# Nanobody variants against a ricin B lectin domain protein

The target is a ricin B lectin domain-containing protein from Rhizoctonia solani, possibly one domain of it.

Target sequence: MIIAPGVYRIRNAKTKTIFDLSREKGFKIHGFGQHDGANQHWFVQQSGEGVTLKNVESGQYAYTTSLQNGSKLFGSGNFSVWDLSRDGNENEWTISFPGTNYIIELKSGSEANGTAIQLWNKTGEIYQKWIFEKLK

Starting nanobody (both chains are numbered sequentially): QVQLQESGGGLVQAGGSLRLSCAASGSTSSIFLTGWYRQAPGKEREQVAGILPTGYPMYADSVKGRFTISRDNDTVYLQMNSLKPEDTAVYYCAADPAGYPDSPRIPAYWGQGTQVTVSS

In silico complex, binder last:
């Protein structure tokens, strides 16, 4: 178990903005300034050697059906698994699509609300790393 | 452009096993994720297992440790062991097509379903 099961806020290591499931139609996952909304809270649950990320507000999972640089993440009723790994800094995590070099990043490391969260090949940039803050 | 054909359903006693098959044909290179779903009478359809493009398997908690999903070319299998009466349902194969980078939500292709009945 790499990250203990629980409810987490997932913070970008560069911008400190939050892994946020938009309440707008389309259920995009984006970077957004921290607030009290449950759409910024995620159940992290073990699934095999990976985890699922289930949004507390909607019950939707972090998901994608496109596997290339720039592929966006969305909320889905269908579950999907992600690999968590630590790279250098003990508090910073990489979230990977299993069996690939694609990781979840904040597009261009922008702190703007609504910045896309997307897959990209691992480059080592700090905006490709995330801090899991346990809430429950 | 993708056709899915399920087989392998039937009647089995509790504790028994069944193996479902889902053969895909057509534009199968456009498939991203293939999964098994089930719907019992009076209940909503639920995902029971899925297989990622890399071959990585996923399972609902209710079937974890009893069901195994696997893929061989364009055929996806669901090995169902230690079956229980509550597993009784119509089982559907579904394939999520690969989406575009900015719009990964594309309607799934569905098979016709195969009945699984588990008697006490």
């Amino acid at each position: 178990m790499i990250i203990a099961p629980g409810v987490y806020r997932i913070r970008n290591a560069k911008t400190k903005t939050i892994f946020d499931l938009s309440r707008e139609k389309g259920f995009k996952i984006h970077g957004f300034g921290q607030h009290d909304g449950a759409n910024q809270h995620w159940f992290v649950q073990q699934s095999g050697e990976g985890v699922t990320l289930k949004n507390v507000e909607s019950g939707q999972y972090a998901y994608t059906t496109s596997l290339q640089n720039g592929s966006k993440l969305f909320g889905s009723g269908n579950f999907s698994v992600w690999d968590l790994s630590r790279d250098g800094n003990e508090n910073e995590w990489t979230i990977s699509f299993p069996g690939t070099n694609y990781i979840i990043e904040l597009k261009s490391g922008s702190e703007a609300n609504g910045t896309a969260i997307q897959l990209w090949n691992k480059t080592g940039e700090i905006y490709q790393k995330w801090i899991f803050e346990k809430l429950k | 452009q993708v056709q899915l054909q399920e087989s392998g359903g039937g009647l089995v006693q509790a504790g028994g096993s069944l193996r479902l098959s889902c053969a895909a044909s057509g534009s199968t290179s456009s498939i991203f994720l293939t999964g098994w779903y089930r719907q019992a009478p009076g209940k909503e359809r639920e995902q029971v297992a899925g297989i990622l493009p890399t071959g990585y398997p996923m399972y609902a908690d209710s079937v974890k440790g009893r069901f195994t999903i696997s893929r061989d070319n364009d055929t996806v299998y669901l090995q169902m062991n230690s079956l229980k009466p509550e597993d009784t349902a119509v089982y559907y194969c579904a394939a999520d097509p690969a989406g575009y980078p900015d719009s990964p939500r594309i309607p799934a292709y569905w098979g016709q379903g195969t009945q699984v009945t588990v008697s006490s």

Every structure and binding outcome here is a computed prediction, not a measurement.

## 1. L33P

The binder's Leu33, in CDR1, only grazes the target's Tyr63. The L33P variant is predicted to bind far less avidly than the parent sequence and is dropped. It has no reliable docked position. So light a contact hardly explains this; proline, which restricts the backbone and lacks an amide hydrogen, may distort CDR1.

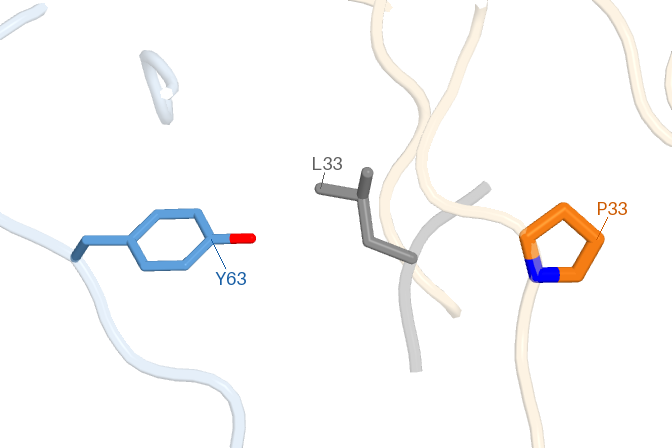
L33P laid onto the parent's pose near target Tyr63, with the old side chain gray, the new one orange and target residues blue. Each close-up shows one of several predicted models, with close polar atoms joined by dashes; the text goes by what most predictions agree on, which may be fewer bonds.

## 2. L52V

The binder's Leu52, in CDR2, rests against the target's Phe97 and Pro98. With L52V, the predicted interaction keeps about the same strength, and the parent sequence stays. The shorter valine reaches Phe97 but not Pro98, and the neighboring binder Pro53 lets go of Phe97. Those contacts appear dispensable here.

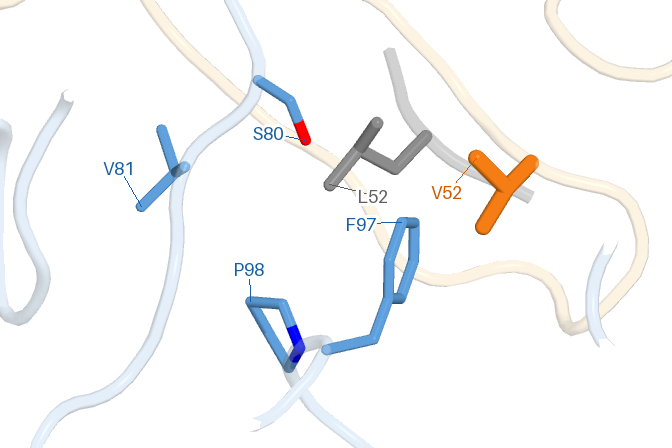
L52V with target Ser80, Val81, Phe97 and Pro98.

## 3. M58A/D102W

The binder's Met58 (CDR2) lies along the target's Phe79, Ser80 and Val81, and its Asp102 (CDR3) forms a salt bridge with target Lys72. When M58A/D102W is modeled, the complex is greatly destabilized, so both edits are discarded. No convincing pose emerges. Alanine removes most of a hydrophobic side chain and tryptophan replaces a charge with bulk; either could be responsible.

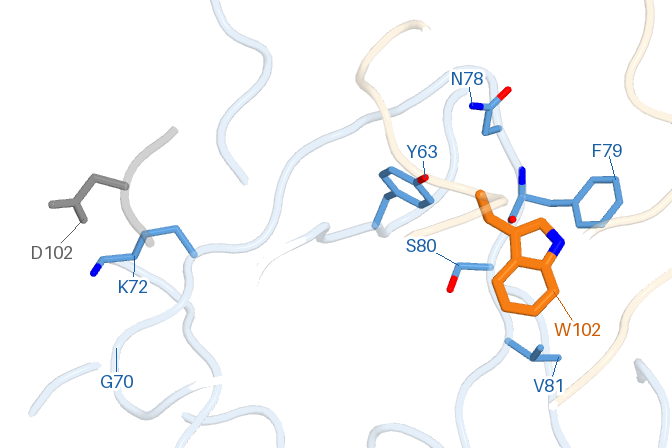
D102W laid onto the parent's pose, with target residues including Tyr63, Gly70 and Lys72.

## 4. P53F/R105P

The binder's Pro53 (CDR2) touches target Phe97, while its Arg105 (CDR3) brushes target Thr65 and Ser76. The P53F/R105P variant is predicted to associate far more readily and becomes the parent sequence.

The pose shifts: Phe53 meets target Leu67, and Pro105 sits against target Tyr63 and Phe74. In the binder's framework, Tyr37 gains target Phe79 and Asp61 gains target Gly48, while Tyr37 and Gln47 release target Asn78. Both new residues put nonpolar rings on hydrophobic surface, a plausible source of the gain, though their shares cannot be separated.

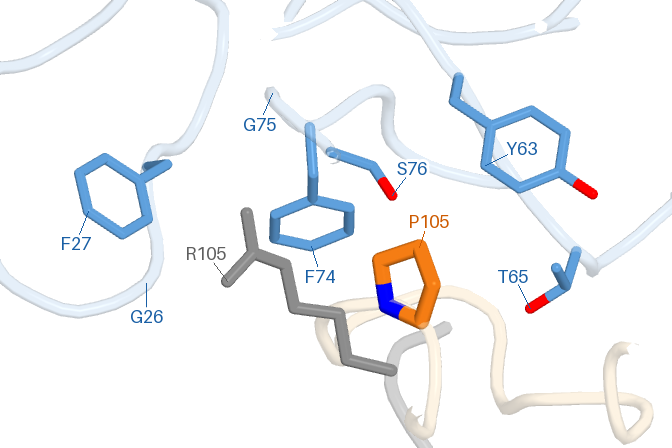
R105P with target residues including Tyr63, Thr65, Phe74 and Ser76.

## 5. P97A

The binder's Pro97, in CDR3, makes only slight contact with target Thr65. The P97A variant is expected to bind far less avidly than the parent sequence and is set aside. Alanine touches Thr65 just as lightly, but the pose moves, separating binder Tyr37, Tyr56 and Asp61 from target Phe79, Gly99 and Gly48, respectively. New contacts with target Tyr63, Phe79 and Ser80 do not compensate. Proline probably serves to hold CDR3 in shape.

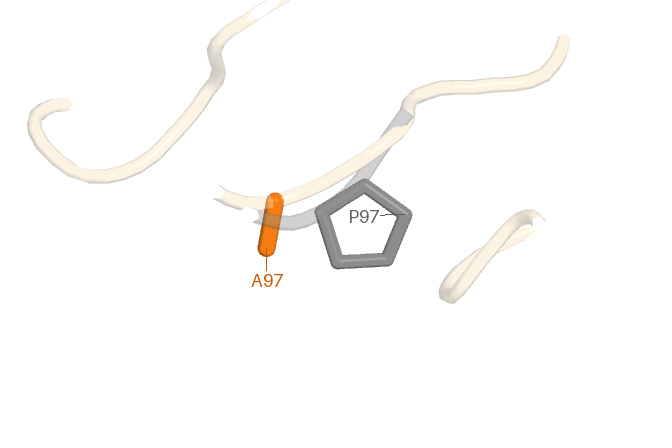
P97A, with no target residue close enough to be drawn.

## 6. F32T/A108N

The binder's Phe32 (CDR1) nestles among target Thr65, Leu67 and Phe97; its Ala108 (CDR3) skims target Asn78. The predicted interaction of F32T/A108N loses much of its strength, and the parent sequence is retained. The variant cannot be placed with confidence. Removing an aromatic ring from a hydrophobic patch is the likelier cause, but A108N is not tested alone.

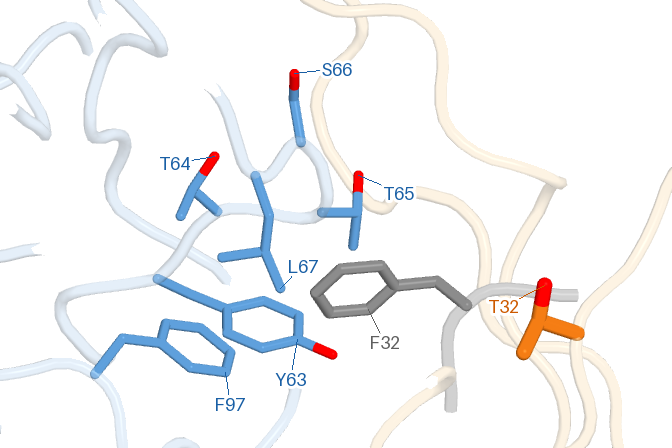
F32T laid onto the parent's pose, with target residues including Thr65, Leu67 and Phe97.

## 7. L52V

In the current parent sequence, binder Leu52 leans on target Phe97. When L52V is modeled in this background, the complex is stabilized, and the edit is carried forward.

Valine keeps the Phe97 contact. Binder Phe32 gains target Ser66, Met58 gains target Val81, and the Tyr59 backbone hydrogen-bonds to target Ser47, while binder Asp61 and Asp96 lose their packing with target Gly48 and Tyr63. The edit that was neutral in variant 2 may help now because a smaller side chain lets CDR2 settle better in the pose adopted with P53F/R105P.

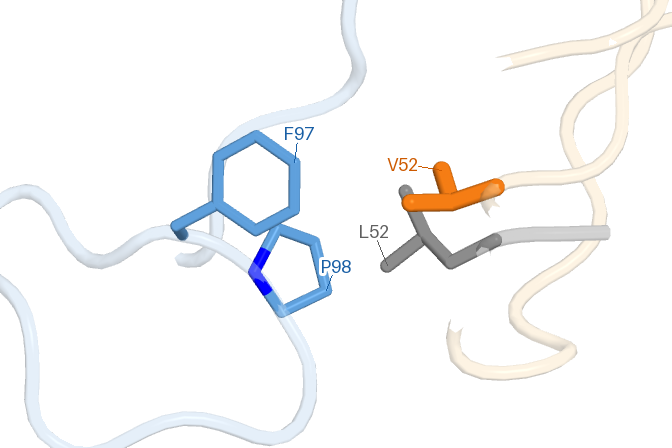
L52V with target Phe97 and Pro98.

## 8. M58I/P101T

Binder Met58 covers target Ser80 and Val81. Binder Pro101 (CDR3) rests on target Gln68 and shares a backbone hydrogen bond with target Lys72. The M58I/P101T variant is expected to associate far less readily than the parent sequence and is rejected. Its placement is uncertain. Branched isoleucine may fit worse than flexible methionine, or threonine may loosen the backbone that pairs with Lys72.

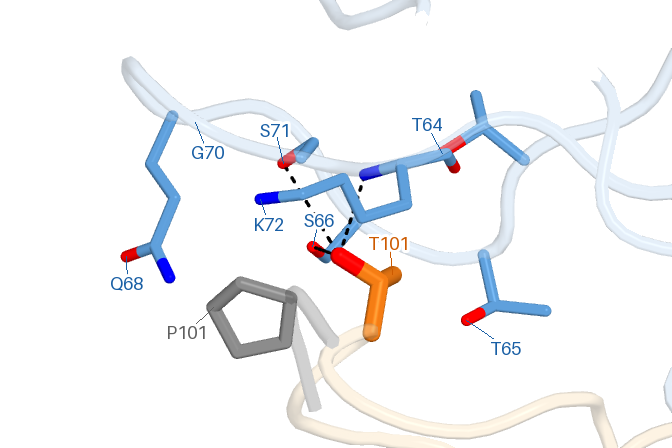
P101T with target residues including Gln68, Gly70 and Lys72.

## 9. Y100E

The binder's Tyr100, in CDR3, has only glancing contact with target Ser66. The Y100E variant is predicted to bind about as well as the parent sequence, which stays. Glutamate is just as peripheral. That an acid can replace an aromatic ring suggests this side chain contributes little.

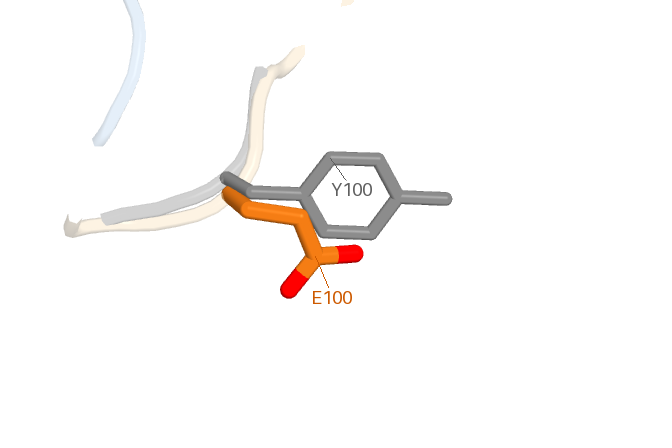
Y100E, with no target residue near enough to show.

## 10. V52L/G99Y

Binder Val52 contacts target Phe97, and the backbone of binder Gly99 (CDR3) hydrogen-bonds to target Thr65, including its main chain. With V52L/G99Y, the predicted interaction weakens sharply, and neither edit is kept. No dependable pose is found. Earlier designs docked with Leu52, so suspicion falls on tyrosine, which probably cannot fit where glycine brings the two backbones together.

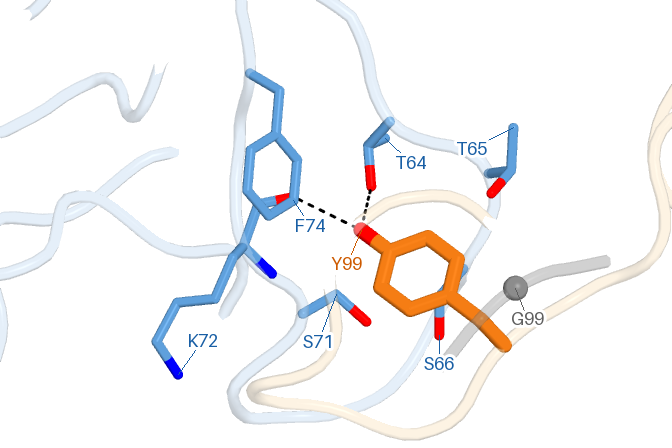
G99Y with target residues including Thr64, Thr65 and Ser66.

## 11. V52L/S103E

Binder Val52 again starts against target Phe97, and binder Ser103 (CDR3) lightly touches target Phe74. When V52L/S103E is modeled, the complex is destabilized, so the parent sequence stands. Leucine still meets Phe97 and glutamate still only grazes Phe74, leaving no explanation in the contacts. The loss is consistent with undoing variant 7, although S103E may contribute.

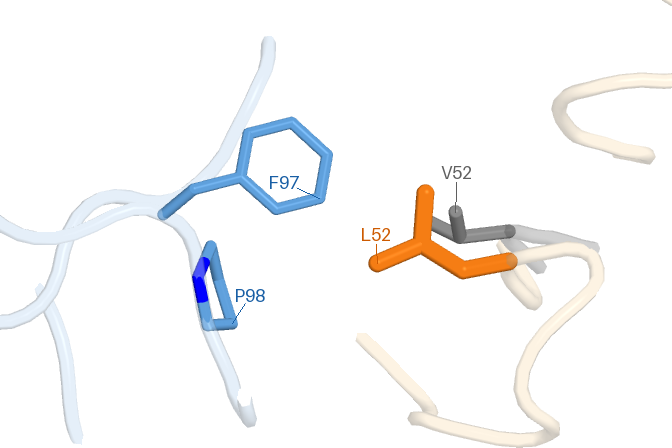
V52L with target Phe97 and Pro98.

## 12. D96V/A98Q

In the binder's CDR3, Asp96 hydrogen-bonds to target Tyr63 and Asn78, and Ala98 brushes target Thr65. The D96V/A98Q variant is predicted to associate more readily and becomes the parent sequence.

Val96 gives up those hydrogen bonds and only skims Tyr63 and Thr65; Gln98 remains marginal. Binder Ala60 gains target Phe79, while binder Gly99 loses part of its hydrogen bonding to Thr65 and Pro104 leaves target Gly26. These contacts do not readily explain the gain. Perhaps stripping water from the aspartate cost more than its bonds returned, but neither edit is isolated.

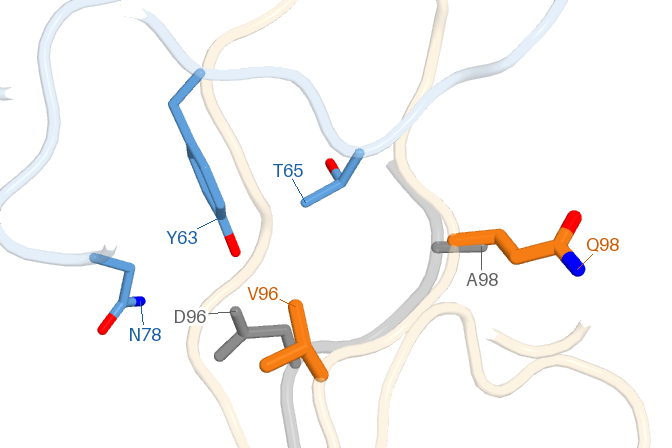
D96V/A98Q with target Tyr63, Thr65 and Asn78.

## 13. P97L/P107I

Binder Pro97 lies at the edge of target Thr65, and binder Pro107, also in CDR3, has no lasting target contact. The P97L/P107I variant is predicted to bind less avidly than the parent sequence and is dropped. Leu97 and Ile107 merely brush target Thr65 and Asn78, respectively. Binder Met58 trades target Phe97 for Phe79, and binder Tyr56 and Val96 gain target Val81 and Thr65. As with P97A, lost loop rigidity may outweigh the added contacts, though either proline could matter.

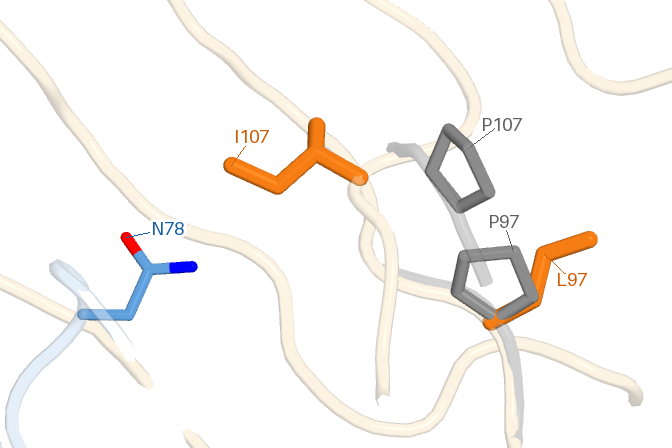
P97L/P107I with target Asn78.

## 14. Y100F/D102Y

Binder Tyr100 grazes target Ser66, and binder Asp102 is salt-bridged to target Lys72. The predicted interaction of Y100F/D102Y is far weaker than that of the parent sequence, which is kept.

Both new rings make only faint contacts, and the salt bridge is gone. Binder Pro101 loses target Gln68 and its backbone bond to Lys72, and Pro104 leaves target Phe74, while Pro105 gains target Ser76 and Asn78. Since position 100 tolerated glutamate, the bulky Tyr102 is the likelier cause of this rearrangement.

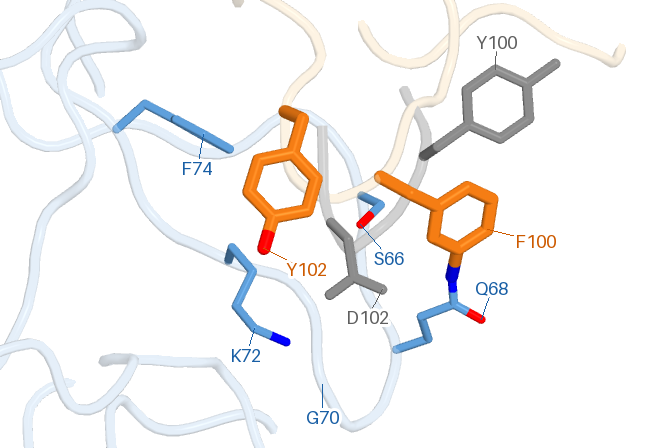
Y100F/D102Y with target Ser66, Gln68, Gly70, Lys72 and Phe74.

## 15. Y100W/S103D

Binder Tyr100 and Ser103 sit at the fringes of target Ser66 and Phe74, respectively. When Y100W/S103D is modeled, the complex is essentially unaffected, and the parent sequence stays. Tryptophan and aspartate make the same faint contacts, suggesting that both positions have room for different chemistry.

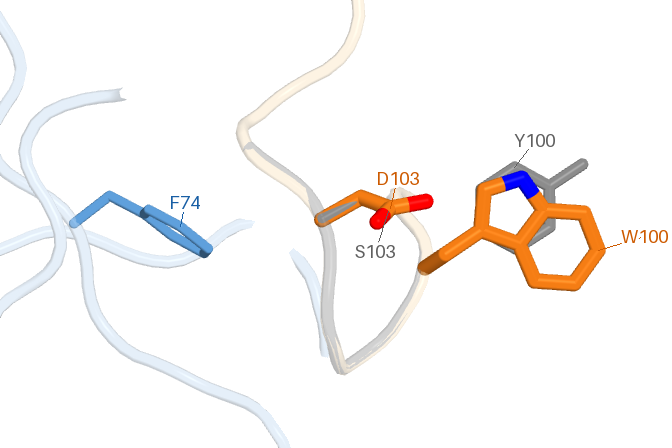
Y100W/S103D with target Phe74.

## 16. D102N

Binder Asp102 pairs its negative charge with target Lys72. The D102N variant is expected to associate about as readily as the parent sequence and is not carried forward. Asparagine hydrogen-bonds to Lys72, and binder Gly99 regains a backbone hydrogen bond to target Thr65. The charge therefore seems optional if a compact polar group still engages the lysine, something the aromatic replacements did not offer.

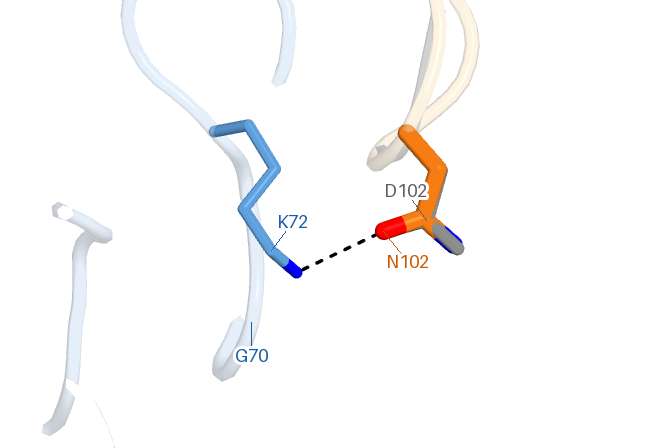
D102N with target Gly70 and Lys72.

## 17. Y56I/P104W

Binder Tyr56 (CDR2) rests on target Pro98, and binder Pro104 (CDR3) on target Phe74. The Y56I/P104W variant is predicted to bind less avidly than the parent sequence and is discarded.

The pose shifts. Ile56 touches target Pro98 and Gly99, and Trp104 reaches target Phe27, Gln60 and Ser76. Binder Pro101 loses target Gln68, and both Pro101 and Asp102 lose their bonds to target Lys72. The large indole may draw CDR3 away from that anchor, though Y56I could share the blame.

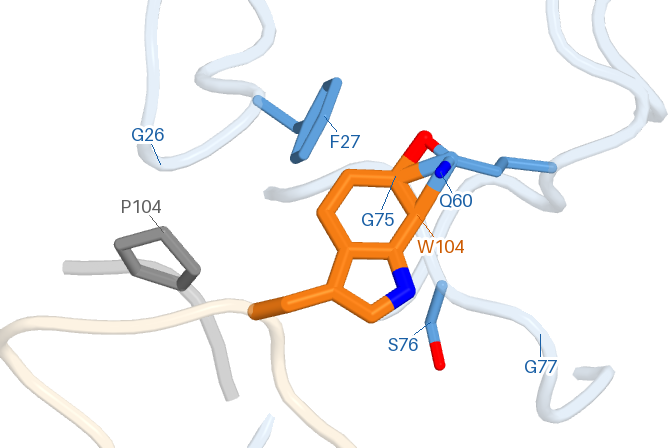
P104W with the old binder laid onto the new pose, near target residues including Phe27, Gln60 and Ser76.

## The resulting design

The best design is variant 12, which carries L52V/P53F/D96V/A98Q/R105P. It is predicted to bind far better than the starting nanobody, with a confidently modeled interface.

Final sequence: QVQLQESGGGLVQAGGSLRLSCAASGSTSSIFLTGWYRQAPGKEREQVAGIVFTGYPMYADSVKGRFTISRDNDTVYLQMNSLKPEDTAVYYCAAVPQGYPDSPPIPAYWGQGTQVTVSS

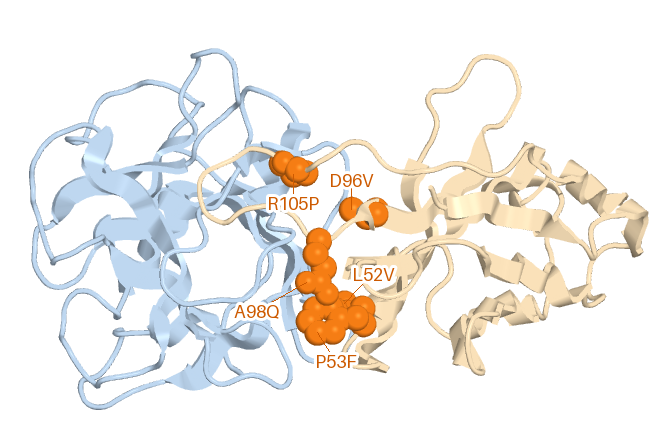
The final complex, with the target pale blue, the binder pale orange and side chains that differ from the start as orange spheres.

## What this target wants from a binder

The predictions favor hydrophobic cover for the target's loop residues Leu67, Phe97 and Pro98, supplied by aromatic rings at binder positions 32, 53 and 56 and a compact valine at 52. Binder Met58 extends this cover to target Ser80 and Val81, while framework Tyr37, Gln47 and Ala60 hold target Asn78 and Phe79.

In CDR3, they favor glycine at 99 and proline at 101 for backbone pairing with target Thr65 and Lys72, with aspartate or asparagine at 102 to engage that lysine. Prolines at binder 104 and 105 suit the target's strand aromatics, Phe74 and Tyr63, and binder Pro97 appears to support the loop. Valine at 96 and glutamine at 98 are favored as a pair, while binder positions 100 and 103 look permissive.

The predictions argue against proline at binder position 33 and against replacing Pro97. On the less certain evidence of paired edits, they also disfavor bulky aromatics at binder 99, 102 or 104, and replacing binder Phe32, Met58 or Pro101. Above all, new contacts do not appear to compensate for pulling CDR3 away from the target's Lys72.